The target is a DUF1858 domain-containing protein, and the sequence used here may cover just one domain of it. The site is a largely helical surface where valines, methionines and threonines lie beside positively charged side chains. The binder is a nanobody of 117 residues.

Target sequence: MKEVDLKKSVHDLTETYPELIGILKELGFLGVANGVMRNTVGRVTTIPQGAQKMGKDLGEVIKILEASGFQIKP

Starting nanobody: QLQLVESGGGLVQAGGSLRLSCTASGSADYGGWFRQGPGKEREFVASIDLDLGSTYYVDSVKGRFTISRDNAKNTLYLQMNSLKSEDTAVYYCAAAGGWRTPGFEHWGKGTRVTVSS

Co-folded model of the target and the binder:
């Protein structure tokens, strides 16, 4: 069961599910492909927070994650 | 181009304290401090979400260092307490404008901290 808890940090999620790196990069989170960014900024941000800072619609992000086989825990 | 200028480095005795400042020419989404000790690779120290104030520290400095910001002054701080000789390094501040870029795009030139025993 693949589950994305939206309260977890980007760092923790991408450590648990490395395939999220590519998915988030394609959604415009270019920094997530950078290991330094994941280990620094990624520890102080969640997917909803990152989406908000980028002006990205969280609903669209969630749809893509679900289409990729993840269940979303809000 | 966002400009970052560190200050506050110097010579300090072990067990002492030092406060580093990093003044930016504008705003950013995330800030961080890195350091590079003699003969070592640059390592991450602490990061902060400049809007929300959420912080993260590497274990070696947790409880001793505090990252903070003053958004009205576009200034990032690192309060360093209980300094040890292994904290000797050039300290760099860095900033990122969110996740749209592939990394920290803006770096200061660094400020040297020397902790004598």
């Amino acid at each position: 069961m693949k589950e994305v808890d939206l309260k977890k940090s980007v760092h923790d999620l991408t450590e648990t599910y490395p395939e999220l790196i590519g998915i988030l990069k394609e959604l415009g989170f270019l920094g997530v492909a950078n290991g330094v960014m994941r280990n620094t900024v990624g520890r102080v941000t969640t997917i909803p927070q990152g989406a908000q800072k980028m002006g990205k619609d969280l609903g669209e992000v969630i749809k893509i994650l679900e289409a990729s086989g993840f269940q979303i825990k809000p | 181009q966002l400009q970052l200028v560190e200050s506050g480095g110097g010579l300090v005795q072990a067990g002492g304290s030092l406060r580093l400042s990093c003044t930016a020419s504008g705003s950013a989404d995330y800030g961080g401090w890195f350091r590079q000790g003699p003969g070592k690779e640059r390592e991450f120290v602490a990061s902060i979400d400049l809007d929300l104030g959420s912080t993260y520290y590497v274990d070696s400095v947790k409880g001793r260092f505090t990252i903070s910001r003053d958004n009205a002054k576009n200034t990032l701080y690192l309060q360093m307490n209980s300094l040890k000789s292994e904290d000797t390094a050039v300290y760099y501040c860095a900033a990122a404008g969110g996740w749209r870029t592939p990394g920290f795009e803006h770096w200061g030139k660094g400020t040297r901290v020397t902790v004598s025993s």

Residues are numbered sequentially along each chain, without an antibody numbering scheme. Every structure and outcome here is computed, and none has been confirmed by experiment.

At the start, the binder's Trp99 nestles among target residues including Phe29, Val32, Met37, Val41 and Met54. The binder's Tyr30, Phe34, Phe44 and Phe104 cover the target's stretch from Val36 to Thr45. Its Asp49 and Asp51 form salt bridges with target Lys53, while its Tyr56 meets target Arg43. Each variant builds on the running best, initially this design.

What happens when Y30H and S54W are made together?

Result: Predicted affinity is lower, and the starting design stays. Binder Tyr30 lies against target Val41, Val44, Thr45 and Lys53 and hydrogen bonds to Thr45, whereas histidine keeps only Val41. Binder Ser54 hardly reaches target Val44, while tryptophan rests on both Val44 and Gln49.

Elsewhere, binder Tyr56 gains contact with target Thr40, but the binder loses Ser47's hydrogen bond, Asp51's salt bridge and Leu52's contact with target Gln49. Neither mutation can be blamed alone.

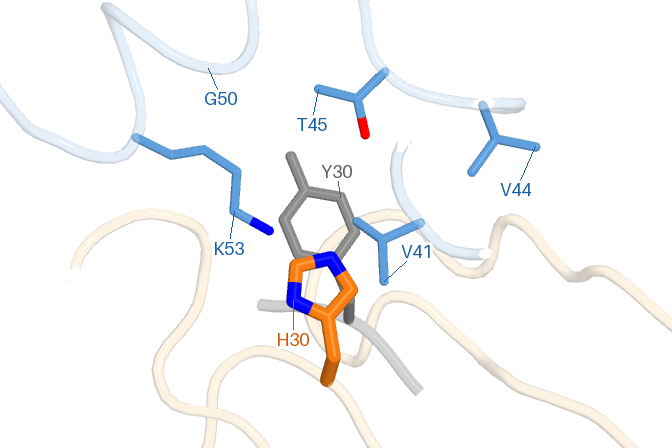
Y30H is shown with the old side chain in gray, the new one in orange, and target Val41, Val44, Thr45, Gly50 and Lys53 in blue. Throughout, dashed lines are the polar contacts of just the one model drawn; the text goes by what most predictions agree on, which may be fewer bonds.

How does P102D, in the binder's long third binding loop, fare?

Result: Computed binding goes up, making this the running best. Proline and aspartate both hydrogen bond to target Asn34 through their backbone, so the contacts do not explain the gain.

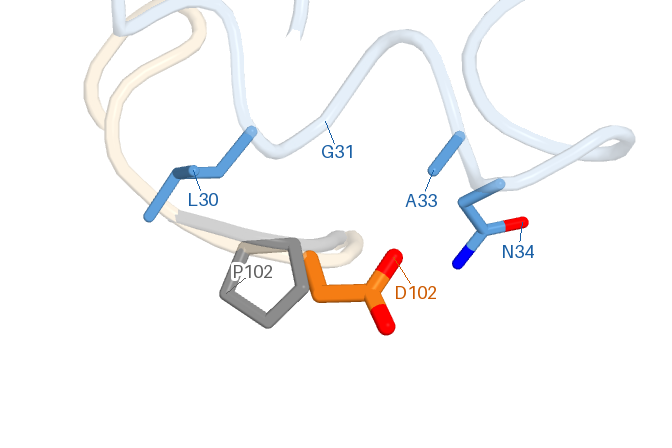
P102D is shown with target Leu30, Gly31, Ala33 and Asn34.

What comes of adding opposite charges with S54E and Y56R?

Result: Predicted affinity is far lower, and the pair is dropped. Beforehand, binder Ser54 grazes target Val44, and binder Tyr56 lies against target Arg43 and hydrogen bonds to it. The variant cannot be placed reliably on the target, so its contacts are unknown. Repulsion between the new arginine and Arg43 is plausible, though the glutamate may contribute too.

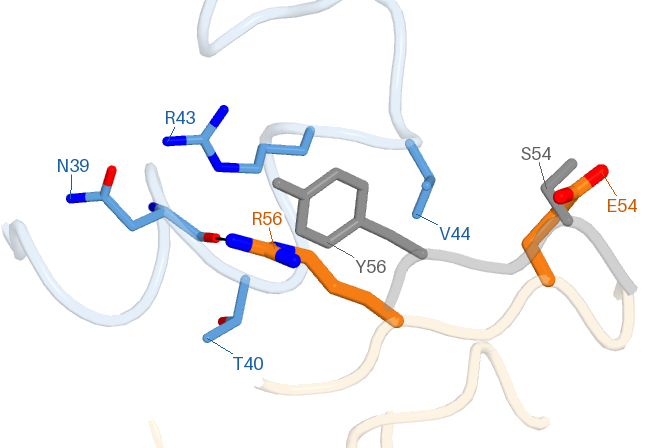
Y56R and S54E appear with target Asn39, Thr40, Arg43 and Val44.

What does Y30N do on its own?

Result: Computed binding goes down, so Tyr30 stays. Like histidine, asparagine retains target Val41 but gives up Val44, Lys53 and Thr45, hydrogen bond included. The binder also loses the contacts of Ser47 and Phe104 with target Thr40, and of Trp99 with target Val10.

New contacts from binder Ser54, Tyr56 and Asp102, to target Val44, Thr40 and Asn34 respectively, do not make up the difference. Tyrosine probably suits this spot because its ring spans the valines while its hydroxyl can serve a polar partner.

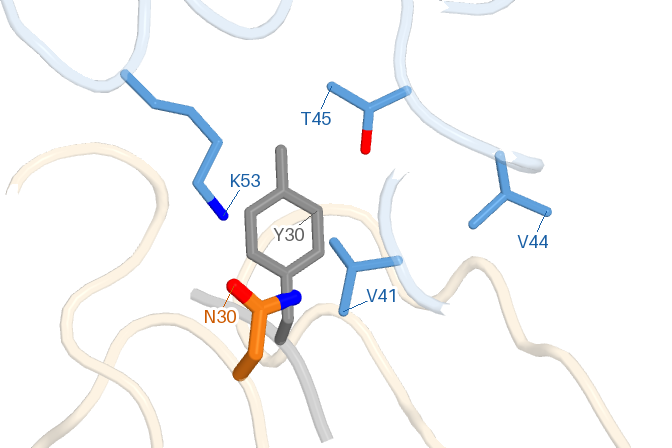
Y30N is shown with target Val41, Val44, Thr45 and Lys53.

Does G97Y, which adds a ring to the third loop, make a difference?

Result: Predicted affinity is about the same, and the running best stands. Neither glycine nor tyrosine makes lasting contact with the target. Binder Arg100 loses its hydrogen bond to the backbone of target Met54, at no evident cost.

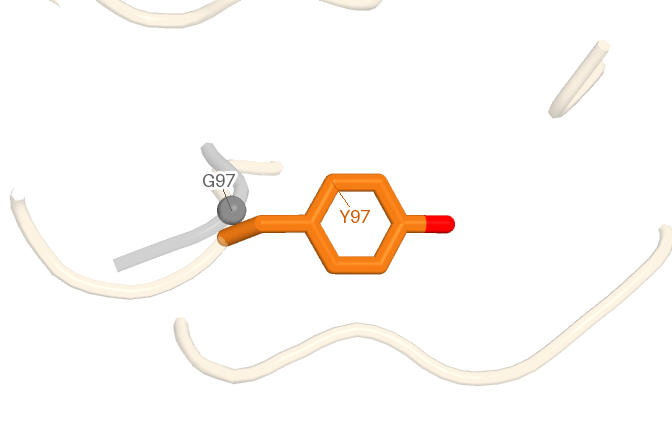
G97Y is shown with no target residue near enough to draw.

What about a tyrosine elsewhere, with S47Y?

Result: Computed binding goes down sharply, and the mutation is discarded. Binder Ser47 hydrogen bonds to the backbone of target Thr40, while the tyrosine variant yields no trustworthy bound arrangement. A serine that close to the target's main chain probably leaves too little room for an aromatic ring.

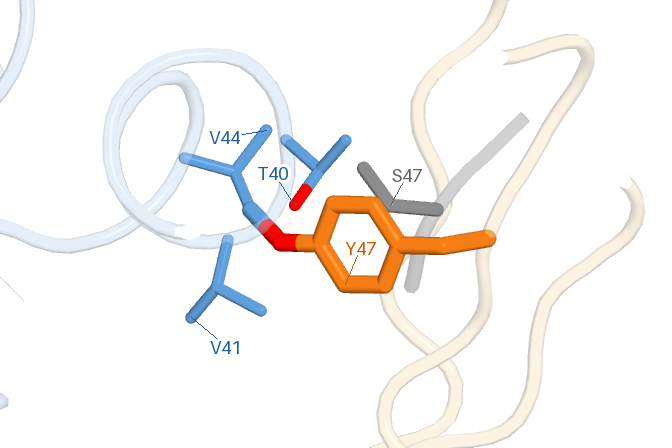
S47Y appears with target Thr40, Val41 and Val44.

How does trading a charge for a ring with D51W turn out?

Result: Predicted affinity is lower, so Asp51 is retained. The aspartate forms a salt bridge with target Lys53, which the tryptophan only brushes. This position seems to benefit from complementary charge, and a larger hydrophobic surface does not replace it.

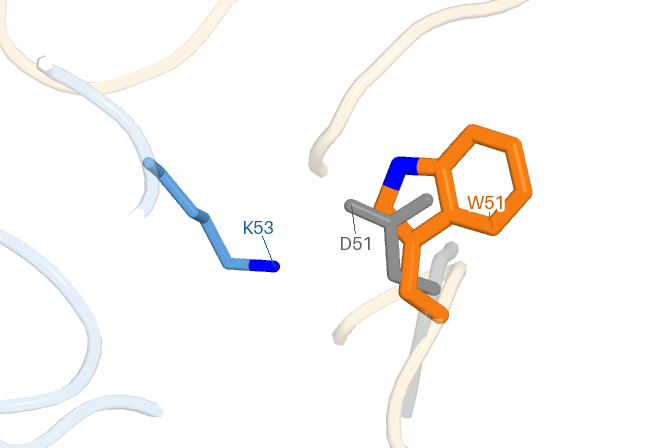
D51W is shown beside target Lys53.

What follows from combining D29A and T101Y?

Result: Computed binding is essentially unchanged, and neither mutation is kept. Binder Asp29 rests against target Lys53, which alanine scarcely reaches. At binder position 101, threonine and tyrosine make the same backbone-to-backbone hydrogen bond with target Gly31. That bond needs no particular side chain, which may explain the tolerance.

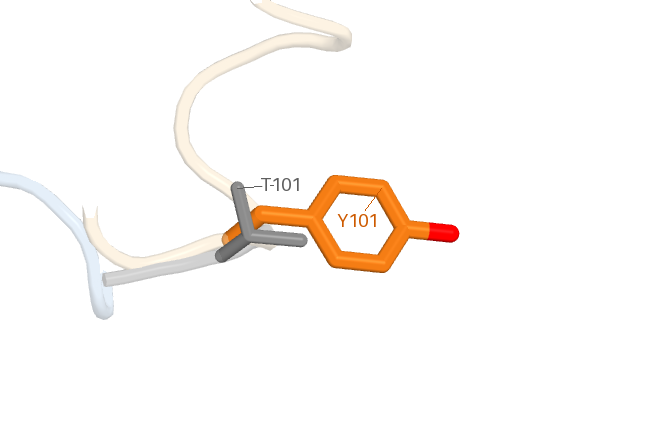
T101Y appears with no target residue close enough to draw.

What is the effect of A96V, near the start of the third loop?

Result: Predicted affinity is higher, and Val96 joins Asp102 in the running best. Alanine only skims target Met37, whereas valine packs against it. The extra methyl groups likely fill a little space beside the methionine's nonpolar side chain.

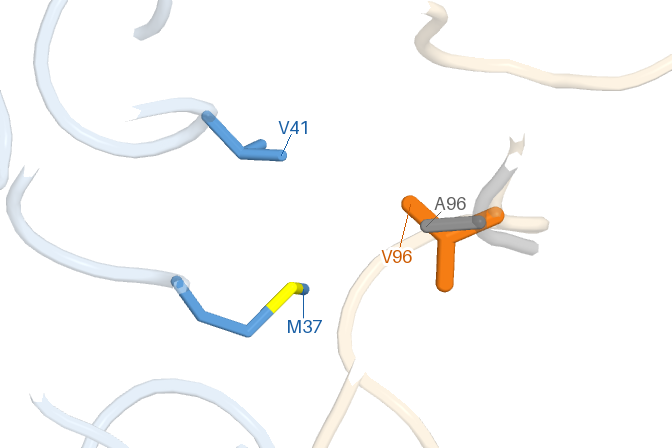
A96V is shown with target Met37 and Val41.

Where do the conservative mutations S47T and T101S lead?

Result: Computed binding goes up, and both are carried forward. Binder position 47 exchanges its hydrogen bond to the backbone of target Thr40 for packing against target Val44, which suits threonine's added methyl group. Binder Ser101 keeps the backbone bond to target Gly31.

The surroundings adjust too. Binder Ser54 settles against target Val44, and binder Trp99 gains a hydrogen bond to target Thr45 while leaving Val10. The binder's Tyr30 and Phe34 stop packing against target Thr45 and Thr40, respectively. The credit belongs to the pair, since neither mutation is tested alone.

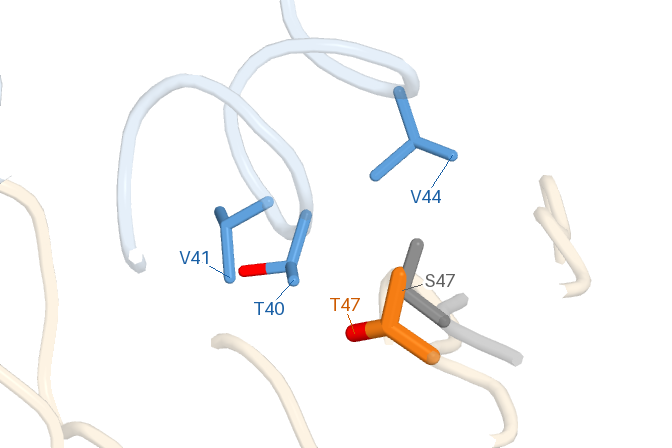
S47T appears with target Thr40, Val41 and Val44.

What if D29W and D51W turn both of those aspartates into tryptophans?

Result: Predicted affinity is much lower, and the running best is unchanged. Binder Trp29 keeps the contact with target Lys53 and adds Met54, but Trp51 again forfeits the salt bridge. Binder Phe34 loses target Val36, and binder Trp99 loses both target Phe29 and its backbone bond with target Leu30. The combined bulk may be shifting the binder away from contacts across the site.

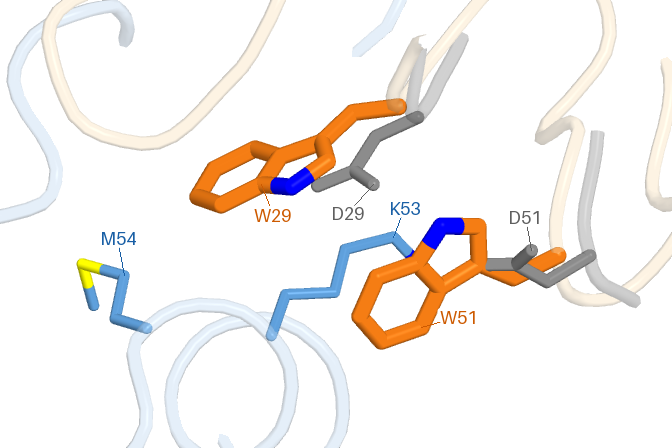
D29W and D51W are shown with target Lys53 and Met54.

How does Y56E, an acid facing target Arg43, perform?

Result: Computed binding goes down, and Tyr56 stays. Glutamate still lies against Arg43, but tyrosine's hydrogen bond disappears and no salt bridge takes its place. Binder Asp29 also loses contact with target Lys53. An opposite charge probably helps only when the geometry lets the groups pair.

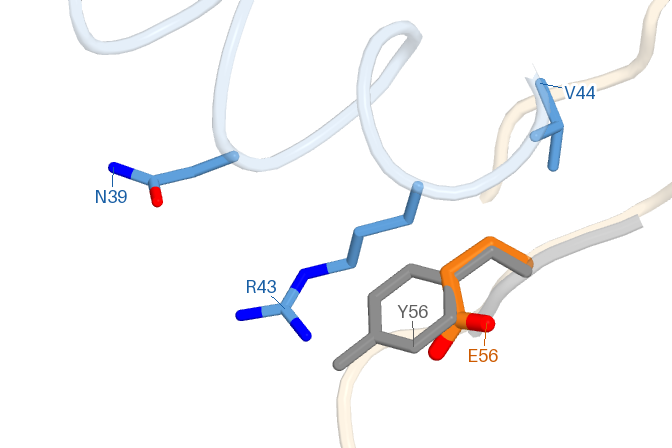
Y56E appears with target Asn39, Arg43 and Val44.

Does G103K, a positive charge in the third loop, change anything?

Result: Predicted affinity holds roughly level, and the mutation is not adopted. Glycine and lysine alike make only glancing contact with target Asn34 and Met37, so the longer side chain appears to find no partner.

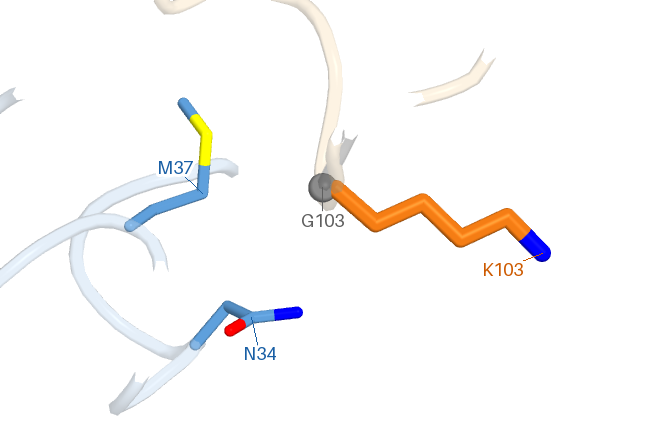
G103K is shown with target Asn34 and Met37.

What happens with a different ring, in Y56H?

Result: Computed binding stays about the same, and the running best keeps tyrosine. Histidine lies against target Arg43 without the hydrogen bond. Since glutamate also loses that bond and fares worse, a flat ring against the arginine may matter more than the bond does.

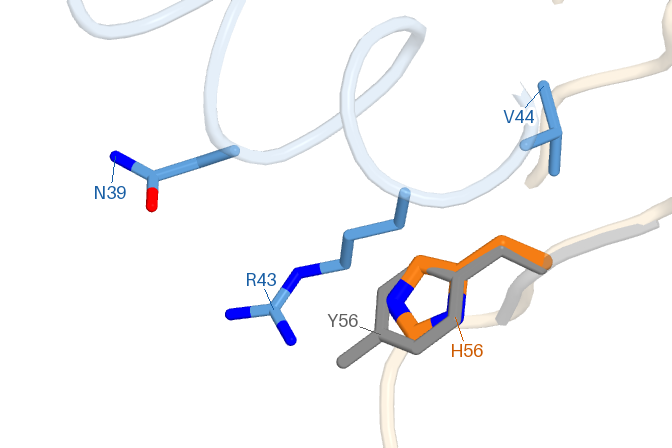
Y56H appears with target Asn39, Arg43 and Val44.

What does restoring the original proline with D102P do?

Result: There is little change in predicted affinity, and Asp102 remains. The backbone hydrogen bond to target Asn34 persists either way. The contacts do not explain why undoing an earlier gain is now neutral, though its value may depend on the mutations since adopted in the same loop.

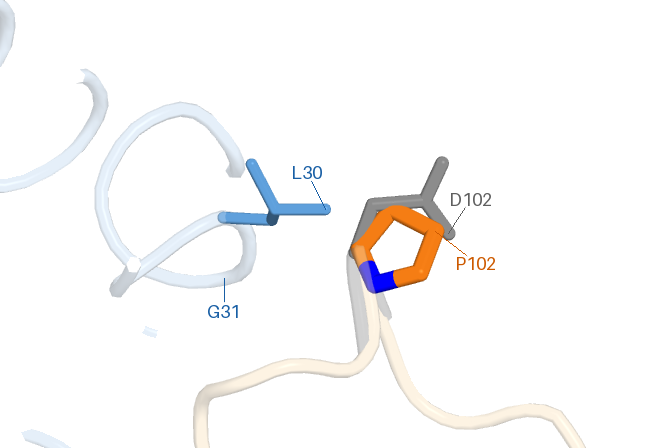
D102P is shown with target Leu30 and Gly31.

How does V96T, which swaps a methyl for a hydroxyl, compare?

Result: Computed binding is about level, so Val96 stays. Threonine packs against target Met37 as valine does. Their shared branched shape seems to count for more here than being entirely nonpolar.

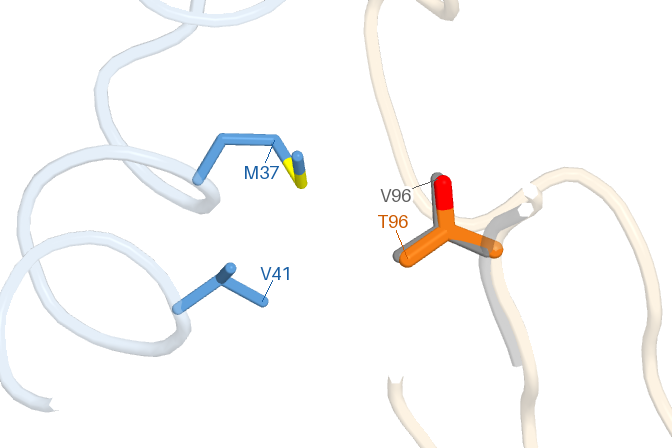
V96T appears with target Met37 and Val41.

What do Y56R and D102S do together?

Result: Predicted affinity is far lower, and neither is kept. Binder Arg56 still touches target Arg43, but it loses tyrosine's hydrogen bond and brings like charges close together. Binder Ser102 preserves the backbone bond to target Asn34, while binder Trp99 loses its hydrogen bond to target Thr45. Repulsion would fit both variants containing Y56R, although neither isolates that mutation.

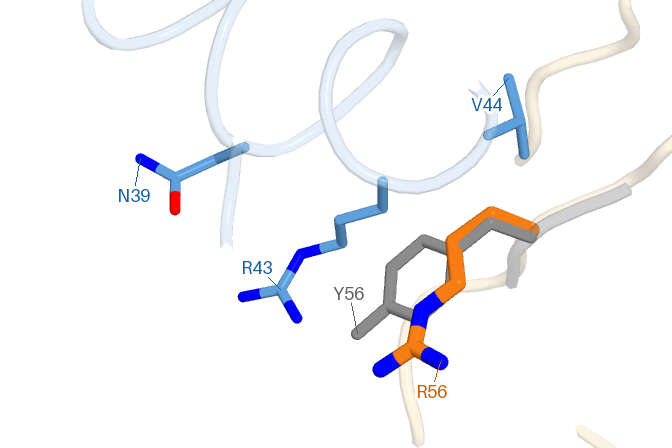
Y56R is shown with target Asn39, Arg43 and Val44.

The best design overall carries S47T, A96V, T101S and P102D. Its predicted affinity is far higher than the starting nanobody's, and its interface is modelled with confidence.

Final nanobody: QLQLVESGGGLVQAGGSLRLSCTASGSADYGGWFRQGPGKEREFVATIDLDLGSTYYVDSVKGRFTISRDNAKNTLYLQMNSLKSEDTAVYYCAAVGGWRSDGFEHWGKGTRVTVSS

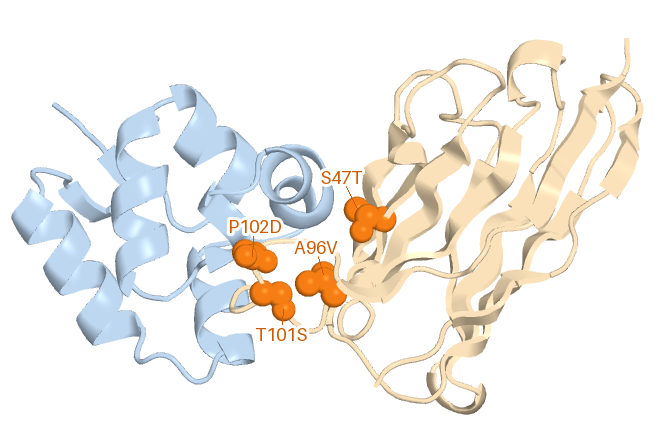
The whole final complex shows the target in pale blue, the binder in pale orange, and the side chains that differ from the start as orange spheres.

For this target, the predictions favor aromatic packing on the valine and methionine surface, with acids facing Lys53. Binder Trp99 sits at the heart of the interface, supported by Phe34, Phe44 and Phe104, though their importance is inferred from contacts alone. Tyrosine is favored over shorter polar residues at binder position 30. The binder's Asp49 and Asp51 supply the salt bridges, and its position 56 does best with a tyrosine or histidine ring against target Arg43.

Small adjustments give the predicted gains. These include a branched valine at binder position 96 against target Met37, where threonine does about as well, and Thr47 together with Ser101. Binder positions 101 and 102 bond through their backbones and accept some variety, while the larger side chains tried at 97 and 103 add nothing evident. The predictions argue against a bulky ring at binder position 47, against tryptophan in place of Asp51, especially alongside Trp29, and against glutamate or, probably, arginine at position 56.